Client: The target is a DUF4296 domain-containing protein from the bacterial family Catalimonadaceae; DUF marks a domain of unknown function. The binder is a nanobody, numbered straight along its chain.
Target sequence: MRNLVIYFLIICFTGFACNTPDELIQRPANLLSKKQMTSLLIDLHLAEAKMSYTNVRSADSLEMLYRNYEYAIFEEHGVTDSAYFRSYEYYLDHMEQMEEIYTAVVDSFSVMNSQEKAKDLEIANR
Starting nanobody: QVQLQESGGGLVQAGGSLRLSCAASGSSSSIIRGGWYRQAPGKQREFVAISLGFRTKYAGSVKGRFTISRDNAKNTVYLQMNSLEPEDTAVYYCNVFIGRKFYWGQGTQVTVSA

Backbone model:
């Protein structure tokens, strides 16, 4: 599996129309920056965490509730669902950039979880 | 080192079903994001399915027939493919984020005969 990138490049160099890296996903005109994607994904993952505390357990009802959060997040960031999804697909074809984005997201969650644990301990000690 | 093991492909008759699996090993981390893509001969790789938290997104051509899922205990992403059509013939790739990196599977051939 760690040789996938090598196979990918070898296929491209063997004279295939290089349809794999740069031709699979065109750069969208409204590509979100790595910083915008990071901020957006942090908020979307926070919305996912809030959903785990709801007592709604129907899959359809959970999706509807999540879409309400998602819509509000997109409005707050000034982005459309289309711009987010196309940017997400673009960065998947540019894995080094996507890794930077998701590393920042994961790091932000590590900080937030520590802050929430401190809050929970403070509340429990009351 | 993370390793992905893709399985579940093969030859199936139209109307049949297959379940693709993409199991990650070599990391103490869980998969955070998973998706499936496919590439037919002479075509660009196309999106099939992705799990985005409580939301799933599907390509229009597979919606209602394919279901993405994840088993965190097994660190595995699945694609259940029902009502398969010859147009679904392609190499299927999983893509996962785990251990602070994205990984692509090596690809699994799915062939749907008329």
């Amino acid at each position: 599996m760690r040789n996938l990138v090598i196979y990918f490049l070898i296929i491209c160099f063997t004279g295939f129309a290089c349809n794999t890296p740069d031709e699979l996903i065109q750069r969208p005109a409204n590509l979100l920056s790595k910083k915008q994607m990071t901020s957006l994904l942090i908020d979307l993952h926070l919305a996912e965490a809030k959903m785990s505390y709801t007592n709604v357990r129907s899959a359809d009802s959970l999706e509807m509730l999540y879409r309400n959060y998602e819509y509000a997040i997109f409005e707050e960031h000034g982005v459309t669902d289309s711009a987010y999804f196309r940017s997400y697909e673009y960065y998947l074809d540019h894995m080094e950039q996507m890794e930077e984005i998701y590393t920042a997201v994961v790091d932000s969650f590590s900080v937030m979880n520590s802050q929430e644990k401190a809050k929970d301990l403070e509340i429990a000690n009351r | 080192q993370v390793q992905l093991q893709e399985s579940g492909g093969g030859l199936v008759q139209a109307g049949g079903s297959l379940r693709l699996s993409c199991a990650a090993s070599g990391s103490s981390s869980s998969i955070i994001r998973g998706g499936w893509y496919r590439q037919a001969p002479g075509k660009q790789r196309e999106f099939v399915a992705i799990s985005l938290g409580f939301r799933t997104k599907y390509a229009g051509s597979v919606k209602g027939r394919f279901t993405i899922s994840r088993d965190n205990a097994k660190n595995t992403v699945y694609l259940q493919m029902n009502s398969l059509e010859p147009e679904d013939t392609a190499v299927y790739y999983c893509n996962v984020f785990i251990g602070r990196k994205f990984y692509w599977g090596q690809g699994t051939q799915v062939t749907v005969s008329a």
What does the site look like, and how far can we trust what we say about it?

Consultant: The site is a helical surface that mixes two characters. Target Y66, F85, Y88, L92, M95 and Y102 offer aromatic and greasy contacts, while E48, E70, D93 and D107 add negative charge. The nanobody meets it with all three CDRs and some framework residues. The structures and the verdicts on binding are all computed; no experiment stands behind them.

Client: Start in CDR2 and CDR3, with R55G and N95S together. What happens?

Consultant: Predicted binding is reduced, so the starting design remains the running best. There, R55 forms salt bridges with target E70 and D81 and lies along Y66, despite having the like-charged R67 nearby. N95 only grazes L92. The model gives no dependable placement for G55 or S95. Glycine has no side chain to replace the arginine's charge, which probably hurts, but the pair can't be separated.

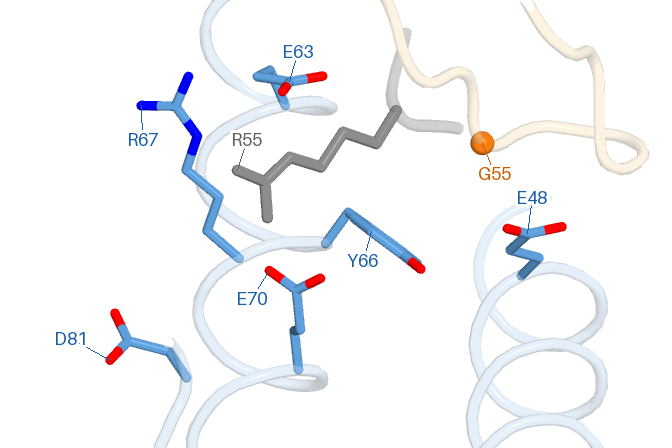
R55G in close-up, with the old side chain in gray, the new one in orange and target residues including Y66, R67, E70 and D81 in blue. Throughout, dashed lines are the polar contacts of just the one model drawn; only those that persist from model to model count as bonds in the text.

Client: What if position 55 keeps its positive charge, with R55K alone?

Consultant: That mutation is predicted to weaken binding too, and the starting design stays. Lysine could in principle still pair with target E70 and D81, but its modelled position is too uncertain to show whether it does. The contacts don't explain the loss; they only suggest that positive charge alone is not enough here.

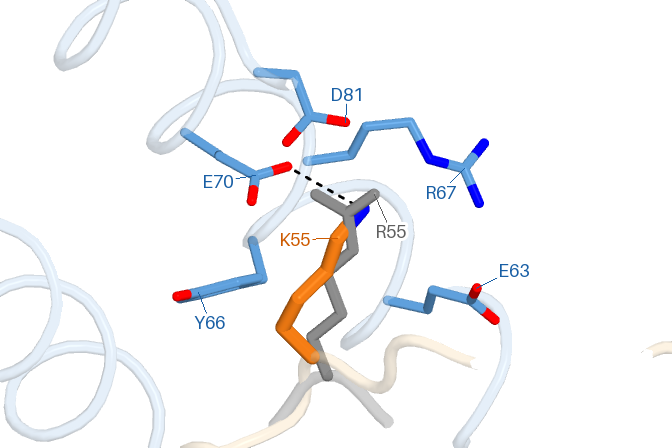
R55K beside target residues Y66, R67, E70 and D81.

Client: And an aromatic there instead, R55F?

Consultant: Computed binding goes down, and R55 is kept. Phenylalanine might suit target Y66, but it cannot form the salt bridges that arginine makes with E70 and D81. That lost charge is a likely reason, though the new ring has no trustworthy pose.

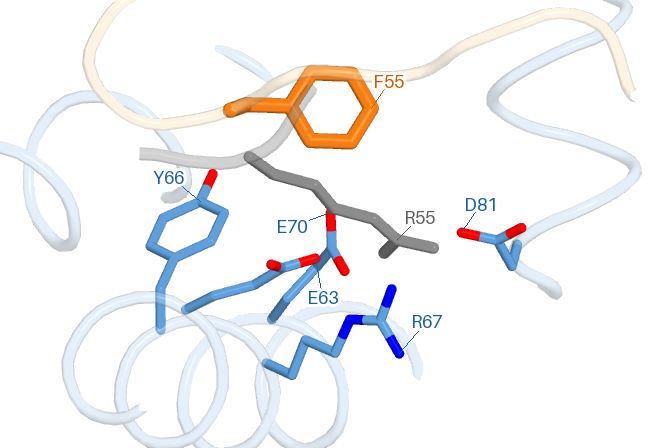
R55F, laid onto the earlier design's pose, near target residues Y66, R67, E70 and D81.

Client: Let's test position 95 by itself, then: N95D.

Consultant: This is predicted to destabilize the complex, so N95 stays. The asparagine has only a marginal contact with target L92, and the aspartate's position is unresolved. A negative charge gains little beside a leucine, which may contribute, but such a slight contact doesn't really account for the result.

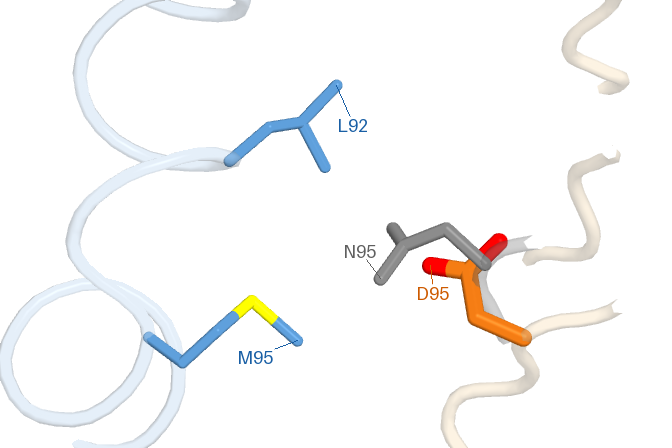
N95D near target residues L92 and M95.

Client: Next, R55L in CDR2 with R100K in CDR3.

Consultant: Predicted binding is reduced, and neither mutation is carried forward. R55 loses its charge, and with it any salt bridge to target E70 and D81. R100 pairs with D107 in the starting design, and lysine keeps the charge for that job. The leucine therefore looks like the more obvious cost, but neither new side chain is placed reliably, and the two were not tried apart.

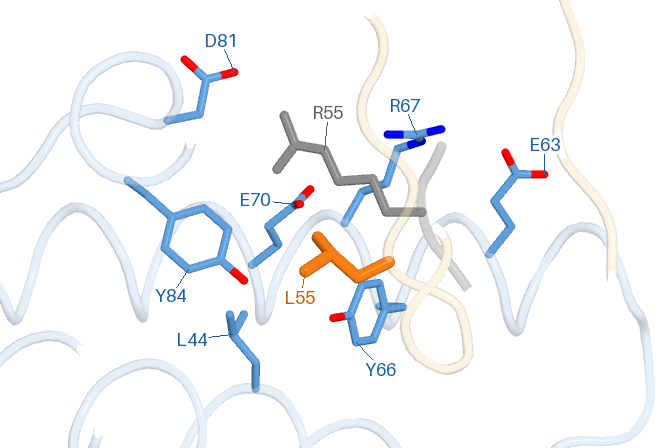
R55L with target residues including Y66, R67, E70 and D81.

Client: What about the neighbours, G53R plus F54L?

Consultant: The pair is predicted to weaken binding, leaving the starting design in place. F54 sits among target E48, M51, L62 and Y66, while G53 makes a backbone hydrogen bond to E48. Leucine is smaller than phenylalanine and has no ring, so it may fill that pocket less well. Arginine adds bulk where there was none. The prediction can't fix either residue's position or divide the blame.

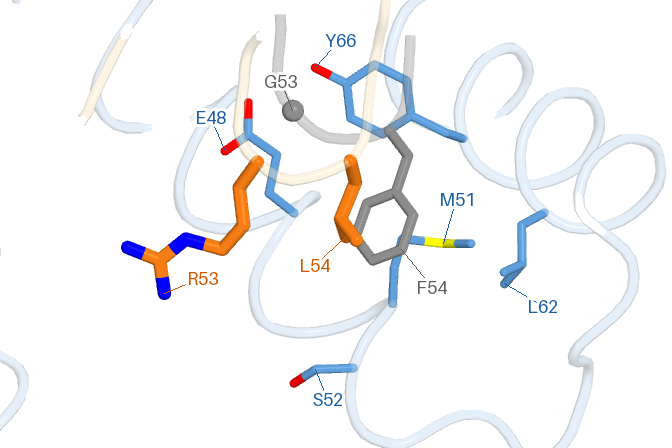
G53R and F54L, laid onto the earlier design's pose, near target residues E48, M51, L62 and Y66.

Client: Over to CDR3: K101N with F102H.

Consultant: Computed binding falls, and both original residues remain. F102 is a broad greasy contact, touching target L92, M95, M98 and Y102; K101 lies against E99. Histidine is more polar than phenylalanine, a plausible handicap among methionines, and asparagine gives up lysine's charge near E99. Neither replacement has a well-defined pose, so their shares stay unknown.

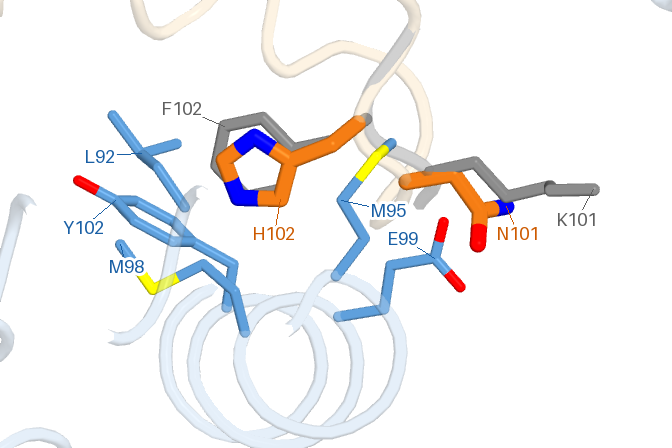
K101N and F102H, laid onto the earlier design's pose, near target residues L92, M95, M98, E99 and Y102.

Client: Now a small polar residue at 55 and a proline at 100: R55S with R100P.

Consultant: Predicted binding is reduced once more, so the starting design holds. Between them, these mutations remove two positive charges, one facing target E70 and D81, the other paired with D107. Losing both is a reasonable explanation, though the new residues are too poorly placed to confirm it.

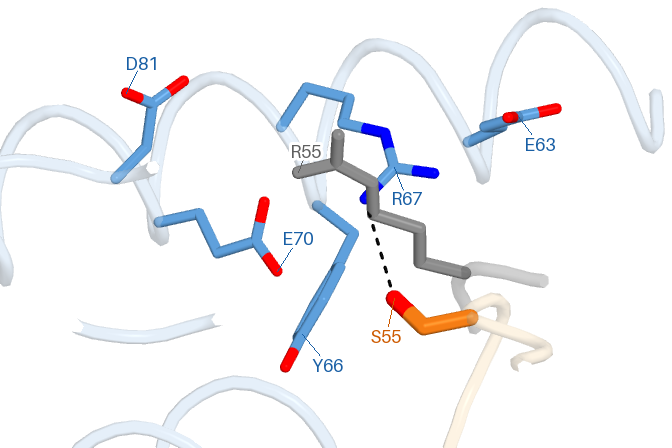
R55S near target residues Y66, R67, E70 and D81.

Client: Then one change on its own, F97L in CDR3.

Consultant: This one is predicted to strengthen binding, and F97L enters the running best. Both the old phenylalanine and the new leucine rest against target Y102, so the greasy contact survives the loss of the ring. Nearby, R100 picks up a contact with T103. The smaller side chain may simply fit better there, but the contacts alone hardly prove it.

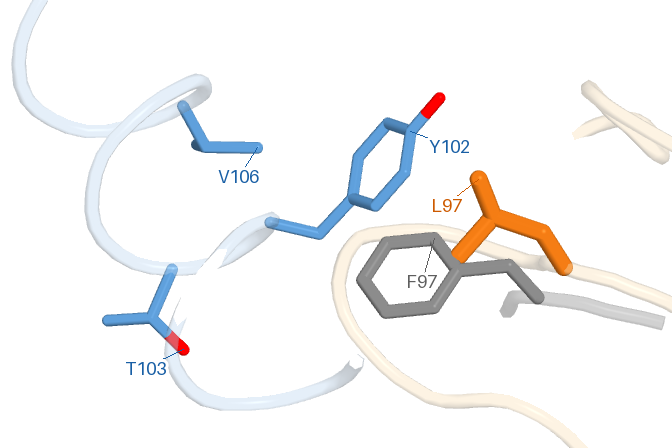
F97L beside target residues Y102, T103 and V106.

Client: With L97 in place, try R55S and K57L.

Consultant: The complex is predicted to be strongly destabilized, and the pair is dropped. In the running best, R55 still holds target E70 and D81 and lies along Y66 and R67, while K57 rests on F85. Serine gives up the charge and most of the reach. Leucine should tolerate F85, but neither new residue has a position worth relying on, so the large loss can't be assigned to one of them.

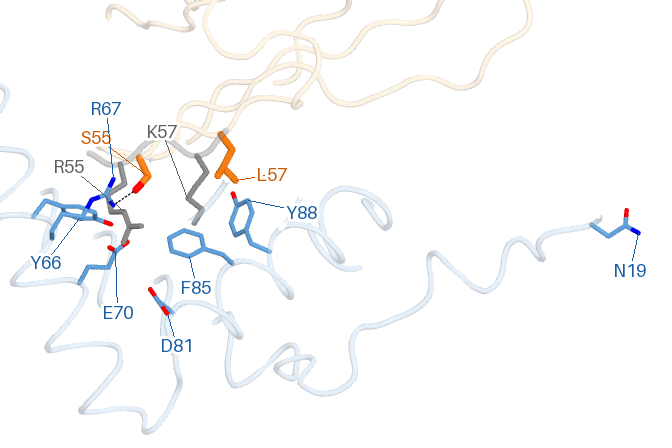
R55S and K57L with target residues including Y66, E70, D81, F85 and Y88.

Client: What do R33E and F54I do?

Consultant: Predicted binding is reduced, and the running best is unchanged. R33 hydrogen-bonds to target H45 and forms a salt bridge with E48; glutamate would set negative against negative there. Isoleucine also takes away the ring that F54 places against E48, M51 and Y66. Either could hurt, but the new side chains are not confidently modelled.

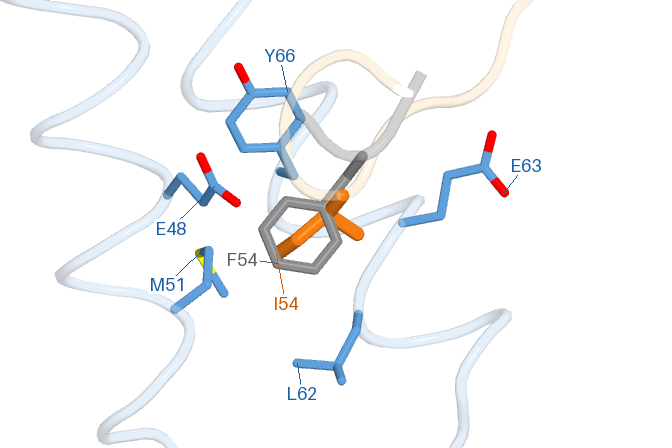
F54I near target residues E48, M51, L62, E63 and Y66.

Client: Keep a ring at 54, then: F54Y, together with K57L.

Consultant: Computed binding still goes down, and neither mutation is kept. Y54 holds on to target M51 and Y66 but loses E48, and L57 only grazes E89 where K57 touched F85. The whole binder shifts. R33 gains H45 and F47 gains L92, while Y37 and F102 both lose L92 and R45 loses its salt bridge with D93. Those losses may outweigh the gains, whichever mutation causes the shift.

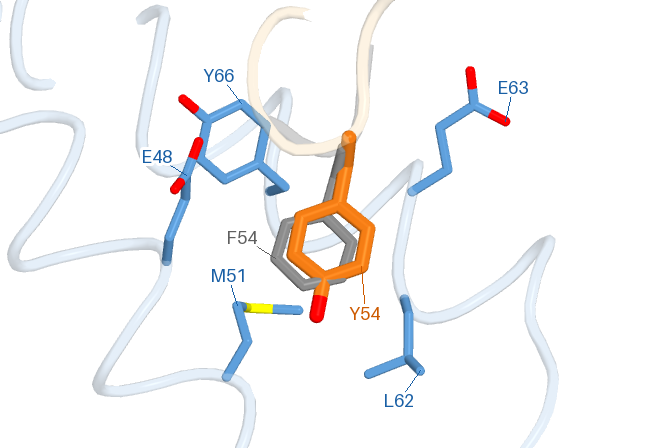
F54Y near target residues E48, M51, L62, E63 and Y66.

Client: Try K57L again, this time with F102W.

Consultant: Predicted binding is greatly improved, and both mutations join the running best. L57 now sits on target F85 and Y88, replacing lysine's single contact with F85. W102 keeps M95, M98 and Y102, adds E99 and gives up L92. Y37 gains a hydrogen bond to the backbone of L92, which F47 also touches. The price is R45's salt bridge with D93, I50's contact with Y88 and R55's with Y66. Larger greasy contact is a fair explanation, but credit belongs to the pair.

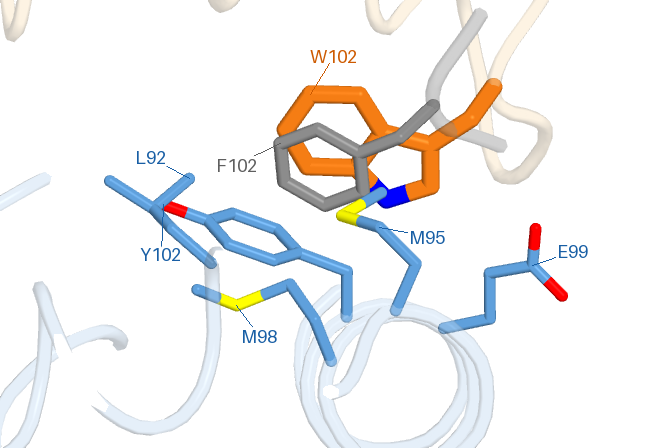
F102W near target residues L92, M95, M98, E99 and Y102.

Client: On that background, what about R33P and R55S?

Consultant: The pair is predicted to stabilize the complex further, and both are carried forward. P33 trades R33's polar links to target H45 and E48 for a contact with Y102. S55 gives up the salt bridge with E70 but hydrogen-bonds to both R67 and E70 and still touches F85. Removing arginine's positive charge from beside R67 may help. I32 also gains H45, Y37 gains M95 and I50 regains Y88. Serine fared badly in two earlier pairs, so its value seems to depend on the surrounding residues.

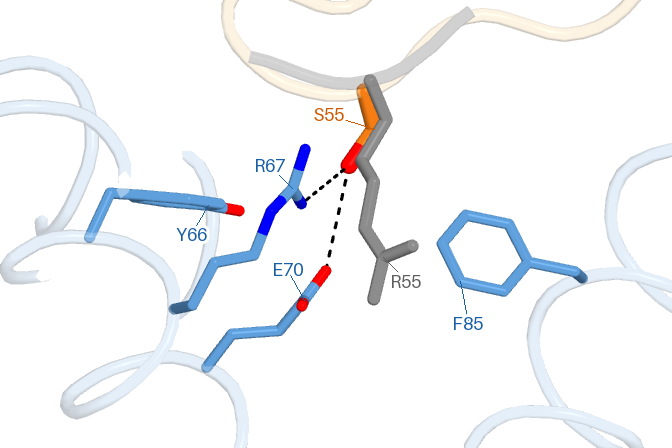
R55S near target residues Y66, R67, E70 and F85.

Client: Could G53V and Y58Q add more contact?

Consultant: They add some, yet predicted binding is greatly reduced, and both are rejected. V53 touches target L44, H45 and E48, where G53 barely reached E48. Y58's faint contact with E89 is not replaced by glutamine. The pose moves: F54 turns to L44 and A47, losing L62 and its backbone hydrogen bond to E48, and Y37 loses M95. The added bulk at 53 may be what displaces F54, though the paired change leaves that open.

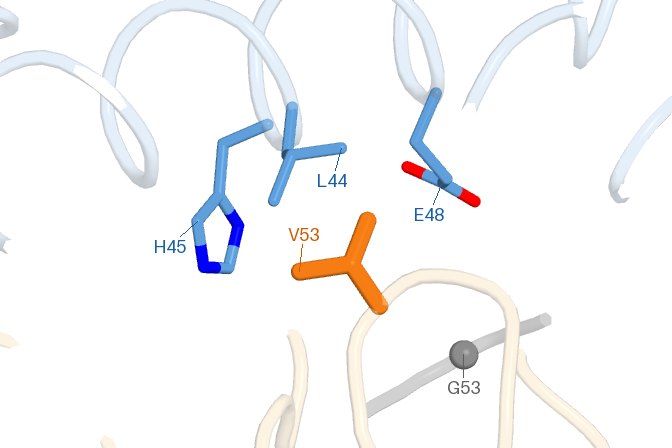
G53V near target residues L44, H45 and E48, with the old binder laid onto the new pose.

Client: P33A with W102R, then?

Consultant: This is predicted to weaken binding severely, so P33 and W102 stay. W102 lies against target M95, E99 and Y102, and P33 also meets Y102. Arginine could favour E99's charge, but it replaces a large aromatic surface with a charged chain, a likely drawback beside M95. Alanine is smaller than proline too. Neither new pose is dependable, and the two effects are entangled.

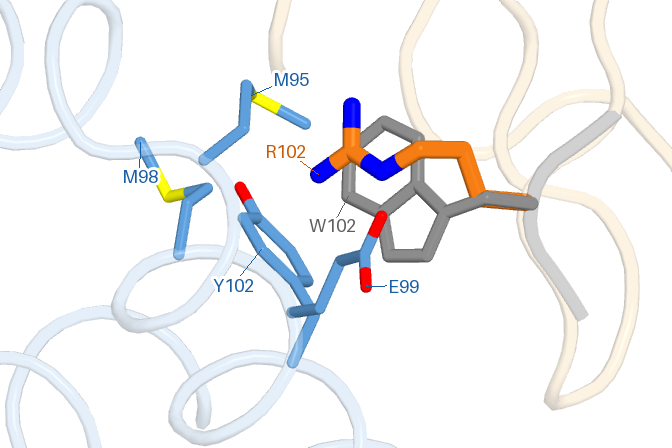
W102R, laid onto the earlier design's pose, near target residues M95, M98, E99 and Y102.

Client: Does the larger ring at 97 work better now, with L97F?

Consultant: No, predicted binding is reduced, and L97 remains. F97 keeps target Y102 and even adds V106. Elsewhere, I32 loses H45, I50 loses Y88 and F54 loses its backbone hydrogen bond to E48. The bulkier ring may disturb these neighbours, and the result agrees with the earlier preference for leucine.

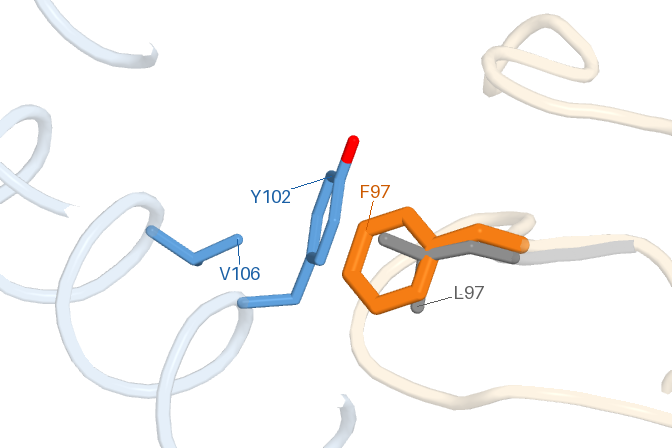
L97F near target residues Y102 and V106, with the old binder laid onto the new pose.

Client: And a ring at 57, with L57Y?

Consultant: Computed binding goes down, so L57 is retained. Y57 keeps target F85 and Y88 and gains a contact and a hydrogen bond with Y84. L52 also gains H45, and S55's backbone bonds to E48. Against that, I50 loses Y88, and S55 loses its hydrogen bond to R67 and its contact with F85. The larger side chain may cost more around it than it earns.

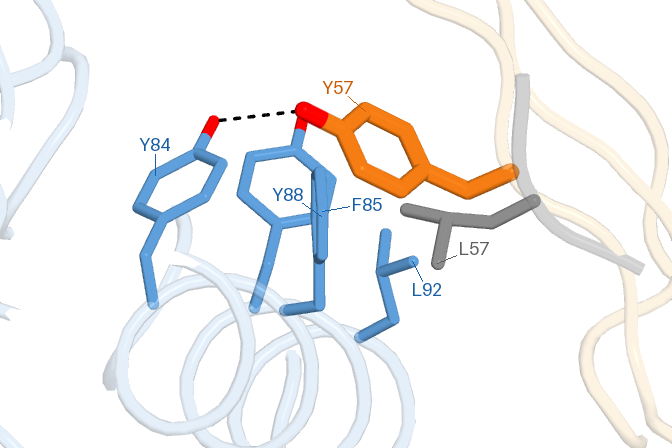
L57Y near target residues Y84, F85, Y88 and L92.

Client: So which design comes out on top?

Consultant: The running best with R33P, R55S, K57L, F97L and F102W is the overall best, and its predicted binding is far better than the starting design's. Its modelled interface is confident, though whether it truly binds is unknown.
Final nanobody: QVQLQESGGGLVQAGGSLRLSCAASGSSSSIIPGGWYRQAPGKQREFVAISLGFSTLYAGSVKGRFTISRDNAKNTVYLQMNSLEPEDTAVYYCNVLIGRKWYWGQGTQVTVSA

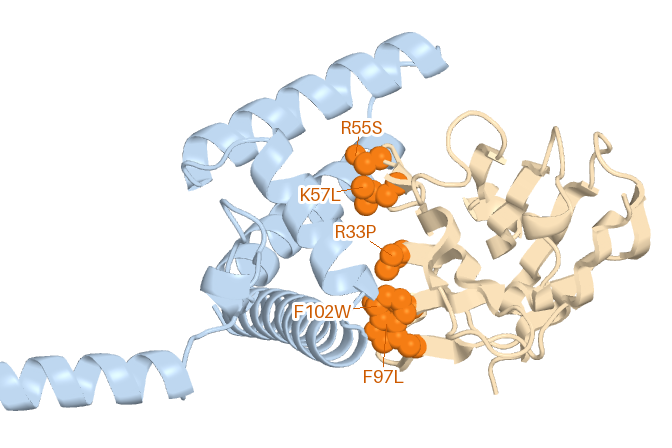
The whole final complex, with the target in pale blue, the binder in pale orange and the side chains that differ from the start as orange spheres.

Client: What does this target want from a binder?

Consultant: The predictions favor a mostly greasy interface with a few well-placed polar links. At 102, a large aromatic looks best: tryptophan belongs to the most improved pair, while histidine and arginine both appear in losing pairs. At 97, leucine is favored over phenylalanine, the clearest lesson because the swap is tested alone in both directions. At 57, leucine suits target F85 and Y88 once W102 is present, and tyrosine is worse there.

Keep F54 among target E48, M51, L62 and Y66; leucine, isoleucine and tyrosine all lose, though always with a partner mutation. Leave G53 small, since arginine and valine both sit in losing pairs. Keep R100 for target D107, with the same caution about its paired tests. N95 is also best left alone: aspartate loses by itself, and serine loses in company.

Position 55 depends on context. In the starting design, arginine beats lysine and phenylalanine in single tests; serine is favored only alongside P33, L57 and W102. Proline at 33 gives a contact with target Y102, but its benefit is never separated from serine's.

What to avoid is polarity or charge in place of the aromatic at 102, bulk at 53, and judging a mutation by its new contacts alone. V53, F97 and Y57 all gain contacts, yet each appears in a design with weaker predicted binding.